The starting design is a 63-residue minibinder that rests its second and third helices against 30S ribosomal protein S24e from a Candidatus Woesearchaeota archaeon.

Target sequence: MELIVKNEKENGLLGRKEVTGTLAFSERTPSNKEVTEALSKKFNVPTEQVTVKHIYGSFGGITGTFDAHIYSSKEQMKKVEPKKKEKKADANAPAAK

Starting binder sequence: SEYMYMVYYEILYENRDLIKRKGVSREEIWSAVRDNAEYYDLEEEEDREEIKSKIRNLILDYQ

A model of the two together, with the target as the first chain:
């Protein structure tokens, strides 16, 4: 697997880098864990501070894209990352409307 | 969604002086709104106010 960062945007409000890029692979789409570990190594941060939001494959399965968030600290990540509400919020309500 | 844009613009308007003073970009705020929209019921006023309060606190803590 080869991972190339195409865009990197600093979000000072959220204390994170918002990263997008491409993946090149030969046999299978990389897992969330594999992309997380690659980003952790590339940016020299613990894996716990990397949140891979999406991995998109391509037709033919040899390239893909990703987007991810890389936090400056675990504390900042806890403050920023949303929690699922305990009250039964319809998971489709915001997106459906 | 319509409610996502409503919350976003309300944050921008209600906190416009603070946003300018801190130098927070509109894109930074939009990212925060998008992140929270998946986990809240934006049709509920209580949820909208909770997101606005959370994001205002983030702006206040921004250097």
């Amino acid at each position: 697997m080869e991972l190339i960062v195409k865009n990197e945007k600093e979000n000072g409000l959220l204390g994170r880098k918002e990263v997008t890029g491409t993946l090149a692979f030969s046999e299978r789409t990389p897992s969330n864990k594999e992309v997380t570990e690659a980003l952790s190594k590339k940016f020299n941060v613990p894996t716990e501070q990397v949140t891979v939001k999406h991995i998109y494959g391509s037709f033919g399965g040899i390239t893909g894209t990703f987007d991810a968030h890389i936090y400056s600290s675990k504390e900042q990540m806890k403050k920023v990352e949303p929690k699922k509400k305990e009250k039964k919020a319809d998971a489709n309500a915001p997106a459906a409307k | 969604s319509e409610y996502m844009y409503m919350v976003y613009y309300e944050i921008l308007y209600e906190n416009r002086d603070l946003i300018k003073r801190k130098g927070v970009s509109r894109e930074e705020i939009w990212s925060a709104v998008r992140d929270n929209a998946e986990y809240y019921d934006l049709e509920e006023e209580e949820d909208r106010e909770e997101i606005k309060s959370k994001i205002r606190n983030l702006i206040l803590d921004y250097q």

Binder residues Val24, Glu28, Ala32, Leu58, Ile59 and Tyr62 gather around the target's Gly12–Leu14 loop. The binder's Glu27, Asp35 and Asp61 form salt bridges with target Lys9, Arg16 and Lys79, respectively, while its Tyr39 lies against target Pro82 and Lys84. All structures and binding effects here are model predictions, and experiments might show something different. Each mutant makes one edit to the incumbent, the best design so far.

What does p.Tyr62Arg do near the binder's C-terminus, where the tyrosine packs against target Gly12 and Leu13? Predicted affinity is essentially unchanged, and the starting design remains the incumbent. Arginine only grazes those residues, but binder Glu28 gains a hydrogen bond to the Leu13 backbone, which may offset the lost packing.

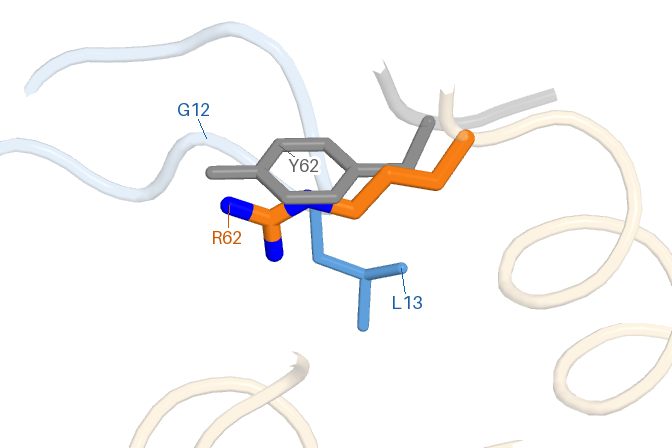
The p.Tyr62Arg edit beside target Gly12 and Leu13, with the old side chain gray, the new one orange and target residues blue. Dashes in these pictures mark polar contacts in a single prediction; the description keeps to bonds found in a majority of the models.

How does p.Glu28Asp fare in helix 2, where the glutamate contacts target Asn11 and Leu13 and hydrogen-bonds to the Gly12 backbone? It is predicted to boost binding, and this mutant becomes the incumbent. Aspartate keeps those contacts and adds a hydrogen bond to the Leu13 backbone. The shorter side chain may place its carboxylate more comfortably against the loop in this design.

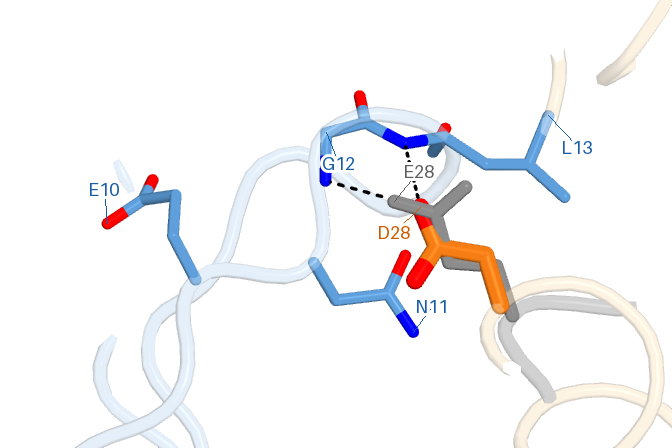
The p.Glu28Asp edit with target Glu10, Asn11, Gly12 and Leu13.

What follows from p.Asp35Glu, at a helix 2 residue that pairs with target Arg16, rests on Pro82 and sits near the like-charged Glu81? Predicted affinity decreases, so Asp35 stays. Glutamate retains these neighbors and also reaches target Lys53, but the binder's pose shifts. The extra length may be accommodated only at a cost to the overall fit.

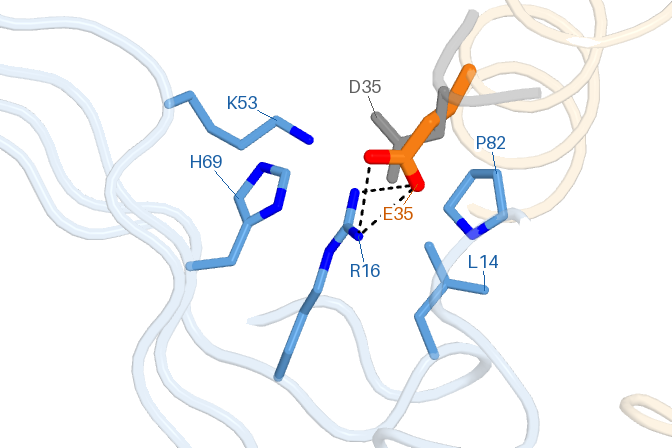
The p.Asp35Glu edit with target Leu14, Arg16, Lys53 and Pro82.

What about p.Ile55Met, at a helix 3 position with no consistent target contact? The edit is predicted to improve binding and is carried forward. Methionine just brushes target Leu13, while binder Asp28 gains a hydrogen bond from its backbone to target Asn11, and binder Ser31 gains one to target Glu18. The benefit may be indirect, with the flexible side chain letting helix 2 settle against the target.

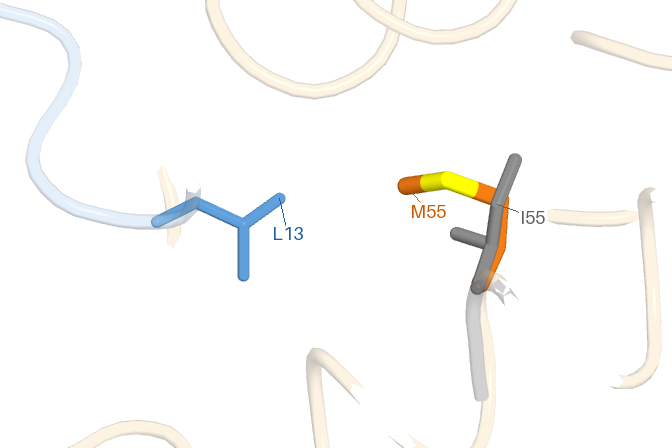
The p.Ile55Met edit near target Leu13.

How does the binder respond to p.Asp28Leu, where the aspartate packs against and hydrogen-bonds to the target's Asn11–Leu13 stretch? Predicted affinity decreases sharply, and the edit is dropped. The mutant has no reliable placement on the target, so its contacts cannot be read. Leucine's side chain cannot accept hydrogen bonds, which suggests that the carboxylate helps anchor the binder on this loop.

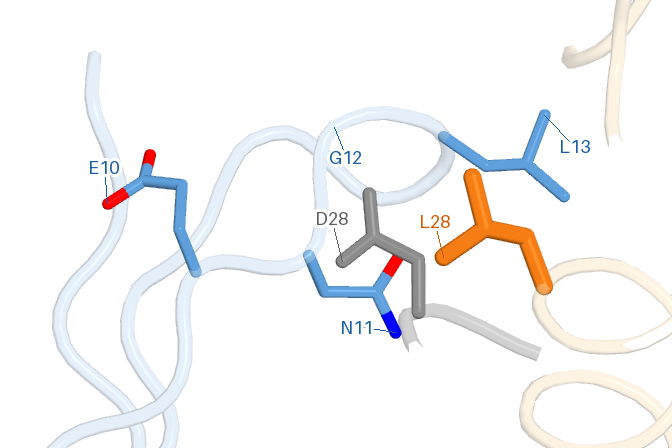
The p.Asp28Leu edit with target Glu10, Asn11, Gly12 and Leu13.

What is the effect of p.Tyr40Leu, in a binder loop where the ring lies against target Lys85? Predicted binding holds steady, and the incumbent stands. Leucine makes no lasting target contact, while binder Asp28 trades its hydrogen bond to the Leu13 backbone for a salt bridge with target Lys9. The ring's contact appears dispensable.

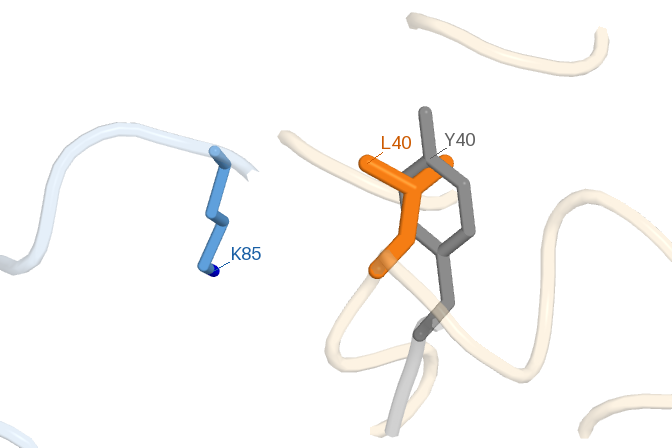
The p.Tyr40Leu edit near target Lys85.

What happens with p.Ile29Trp, at a helix 2 residue that only skims target Leu13? This is predicted to impair binding severely, so Ile29 is kept. Tryptophan does pack against Leu13, and the salt bridge to target Lys9 passes from binder Glu27 to Asp28. These contacts do not explain so large a loss, though the bulky ring might crowd the binder's own helices.

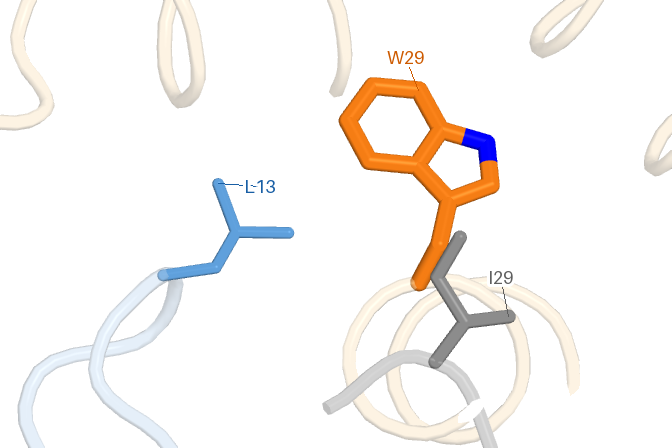
The p.Ile29Trp edit beside target Leu13.

How does p.Tyr62Met compare with the tyrosine that covers target Gly12 and Leu13? It is predicted to diminish binding and is set aside. Methionine packs on Leu13 alone, and binder Asp28 loses its hydrogen bond to that residue's backbone. Since arginine was tolerated with little packing, lost coverage is probably only part of the reason.

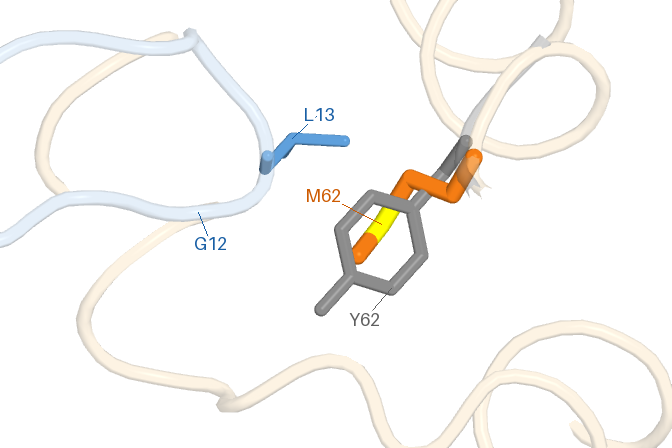
The p.Tyr62Met edit with target Gly12 and Leu13.

What comes of p.Asp35Tyr, now that the aspartate bridges to target Lys53 as well as Arg16, still beside Glu81 and Pro82? Predicted affinity decreases steeply, leaving the incumbent in place. No dependable binding arrangement emerges. A large neutral ring probably suits neither the space nor the positive charges here.

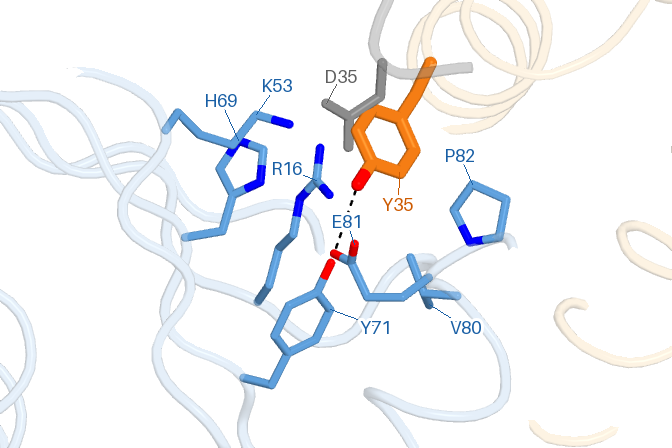
The p.Asp35Tyr edit among target Arg16, Lys53, His69, Glu81 and Pro82.

What does p.Glu38Leu do in helix 2, where the glutamate lightly touches target His54? The edit is predicted to impair binding and is not kept. Leucine has no stable contact with the target. So faint an original contact explains little, although a polar, acidic side chain may suit the neighborhood of His54 better.

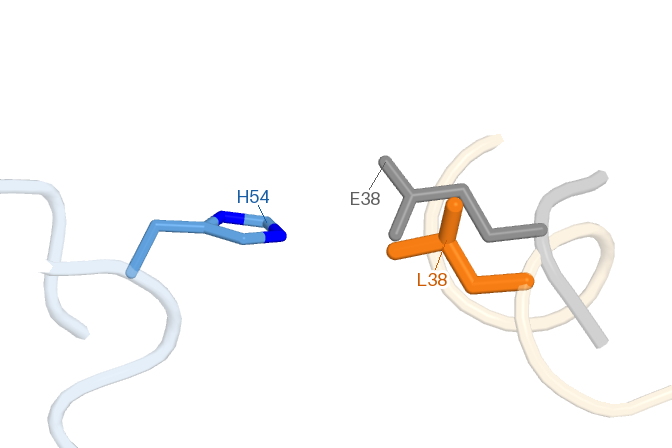
The p.Glu38Leu edit near target His54.

Where does p.Tyr62Val lead, again replacing the ring on target Gly12 and Leu13? Predicted affinity decreases, and Tyr62 stays. Valine scarcely reaches Leu13. Taken with methionine and arginine, this suggests that the position prefers a long side chain with a polar end, though the contacts do not establish why.

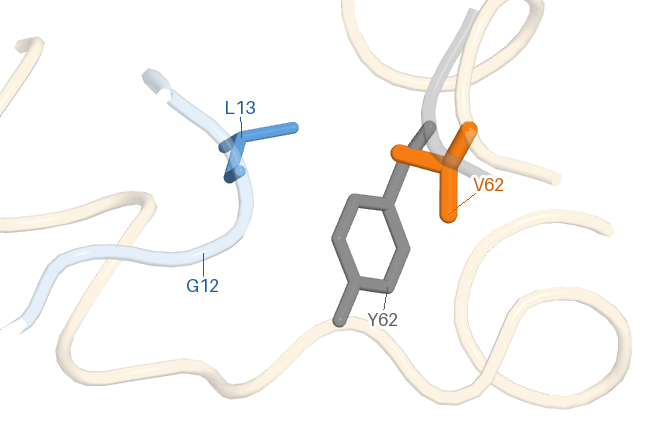
The p.Tyr62Val edit with target Gly12 and Leu13.

What results from p.Ala32Phe, where the alanine in helix 2 packs against target Leu14? It is predicted to boost binding, and the mutant takes over as incumbent. Phenylalanine also lies on Leu14, and binder Met55 now packs against target Leu13. Binder Lys54 loses its packing and backbone hydrogen bond with target Val80, but fuller burial of the target's leucines probably outweighs this.

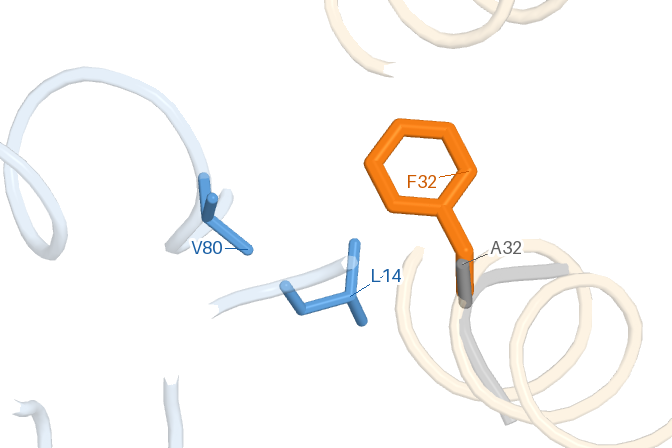
The p.Ala32Phe edit with target Leu14 and Val80.

How does p.Asp35Leu play out, given the aspartate's salt bridges to target Arg16 and Lys53 and its position by Glu81 and Pro82? It is predicted to diminish binding greatly and is discarded. Leucine packs against target Lys53, His69 and Pro82 but cannot form salt bridges. Binder Ser31 picks up a hydrogen bond to Arg16, while binder Asn36 and Tyr39 lose contact with target Pro82 and Lys83, respectively. Alongside the glutamate and tyrosine results, this points to a need for both negative charge and short reach.

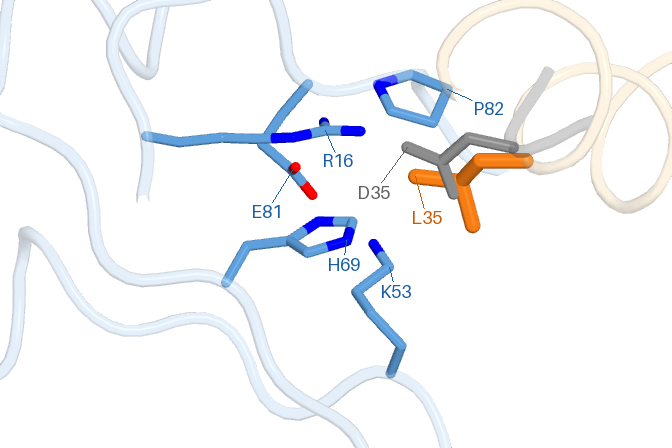
The p.Asp35Leu edit with target Arg16, Lys53, His69, Glu81 and Pro82.

What about p.Asn36Asp, at the neighboring binder position, whose amide rests on target Pro82? Predicted affinity decreases markedly, so Asn36 remains. Aspartate makes only glancing contact with target Val80 and Pro82. Binder Phe32 and Tyr40 gain packing on those respective residues, but binder Asp35 leaves Pro82 and nears the like-charged target Glu18, and binder Tyr39 loses target Lys83. A charge may be costly against this largely nonpolar patch.

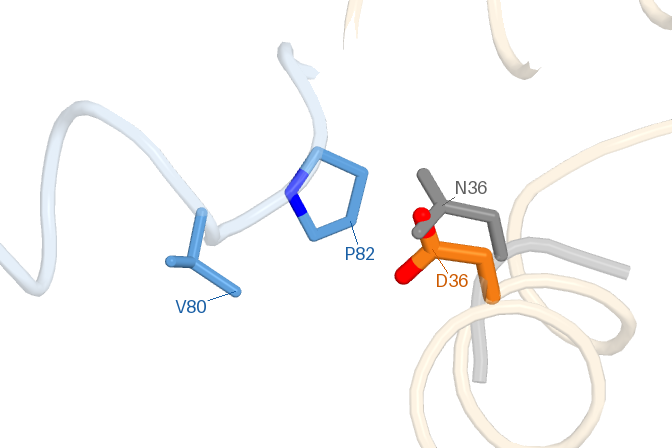
The p.Asn36Asp edit with target Val80 and Pro82.

What does p.Glu27Gln change, where the binder's glutamate now simply packs against target Lys9? Predicted affinity stays about level, and the incumbent is retained. Glutamine makes the same contact. The charge seems unnecessary, perhaps because binder Asp28 now supplies the salt bridge to Lys9.

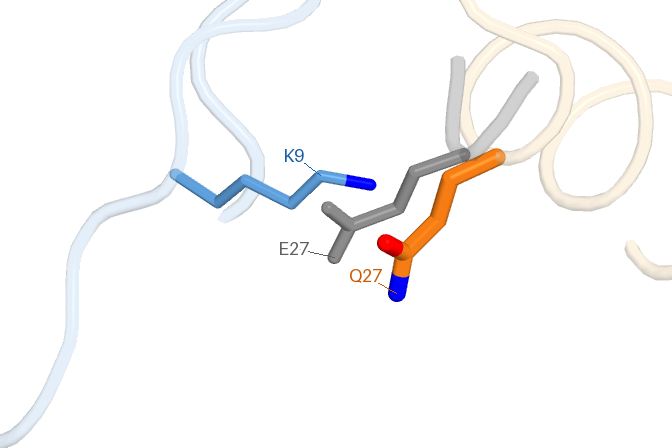
The p.Glu27Gln edit beside target Lys9.

What happens with the reversion p.Asp28Glu, when the aspartate pairs with target Lys9, hydrogen-bonds to Asn11 and Gly12, and packs on Asn11 and Leu13? Predicted binding is much the same, so Asp28 stays. Glutamate gives up the Lys9 bridge and the Asn11 hydrogen bond but bonds to the Gly12 and Leu13 backbone, while binder Ser31 gains a hydrogen bond to target Arg16. Aspartate's earlier advantage seems to depend on context, with the carboxylate mattering more than its reach.

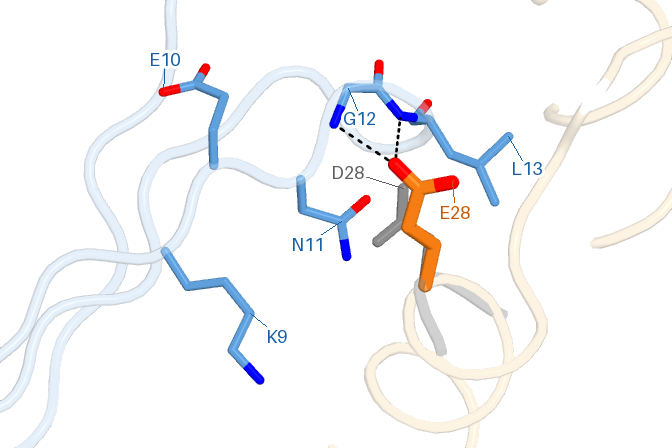
The p.Asp28Glu edit with target Lys9, Asn11, Gly12 and Leu13.

How does p.Glu27Ala affect the design, replacing the glutamate that leans on target Lys9? There is no appreciable change in predicted affinity, and the edit is not adopted. Alanine hardly touches Lys9, and binder Glu50 loses its salt bridge with target Lys85. As with glutamine, the result suggests that position 27 contributes little.

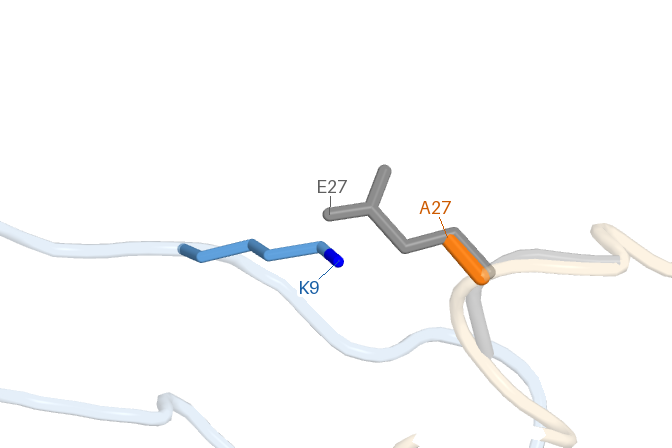
The p.Glu27Ala edit beside target Lys9.

What follows from p.Asn36Lys, in place of the amide against target Pro82? It is predicted to impair binding, and the incumbent holds. Lysine hydrogen-bonds to the target's Val80 backbone, and binder Phe32 gains packing on Val80. However, binder Asp35, Tyr39 and Tyr40 lose their contacts with target Pro82, Lys83 and Lys85, respectively. Either charge at position 36 seems to unsettle this stretch of the target.

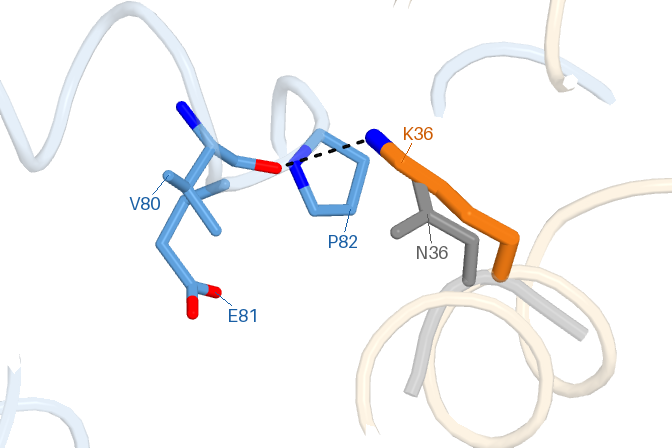
The p.Asn36Lys edit with target Val80, Glu81 and Pro82.

What is the outcome of p.Ser31Asp, where the helix 2 serine hydrogen-bonds to target Glu18? The edit is predicted to diminish binding and is left out. Aspartate forms a salt bridge with target Lys9 but presses against the like-charged Glu18. Binder Asp28 loses its hydrogen bonds to target Asn11 and Gly12, and binder Tyr40 leaves target Lys85. Repulsion and a looser hold on the loop probably outweigh the new bridge.

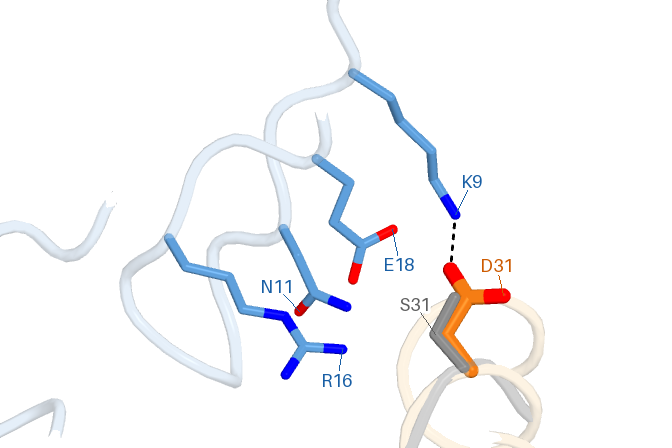
The p.Ser31Asp edit with target Lys9, Asn11, Arg16 and Glu18.

The best design overall carries p.Glu28Asp, p.Ala32Phe and p.Ile55Met. Its predicted affinity is far higher than that of the starting design, and its interface is modelled with confidence.

Final binder sequence: SEYMYMVYYEILYENRDLIKRKGVSREDIWSFVRDNAEYYDLEEEEDREEIKSKMRNLILDYQ

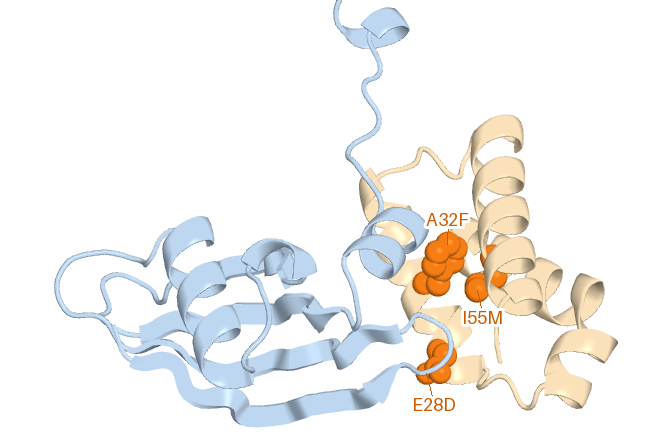
The whole final complex, with the target pale blue, the binder pale orange and side chains that differ from the start shown as orange spheres.

For this target, the predictions favor a binder that covers the Gly12–Leu14 loop with hydrophobic side chains and secures it with polar ones. On the binder, that means Phe32 against target Leu14, Met55 and Tyr62 against target Leu13, and a carboxylate at position 28 for the loop backbone. Position 35 favors the short, acidic aspartate facing target Arg16 and Lys53. Small, neutral polar residues suit position 31, by target Glu18, and position 36, by target Pro82, while glutamate is preferred to leucine at 38, near target His54. Binder positions 27 and 40 appear more forgiving.

The predictions argue against losing the acid at binder position 28 or 35, lengthening it at 35, adding either charge at 36 or a negative one at 31, placing tryptophan at 29, and exchanging Tyr62 for methionine or valine.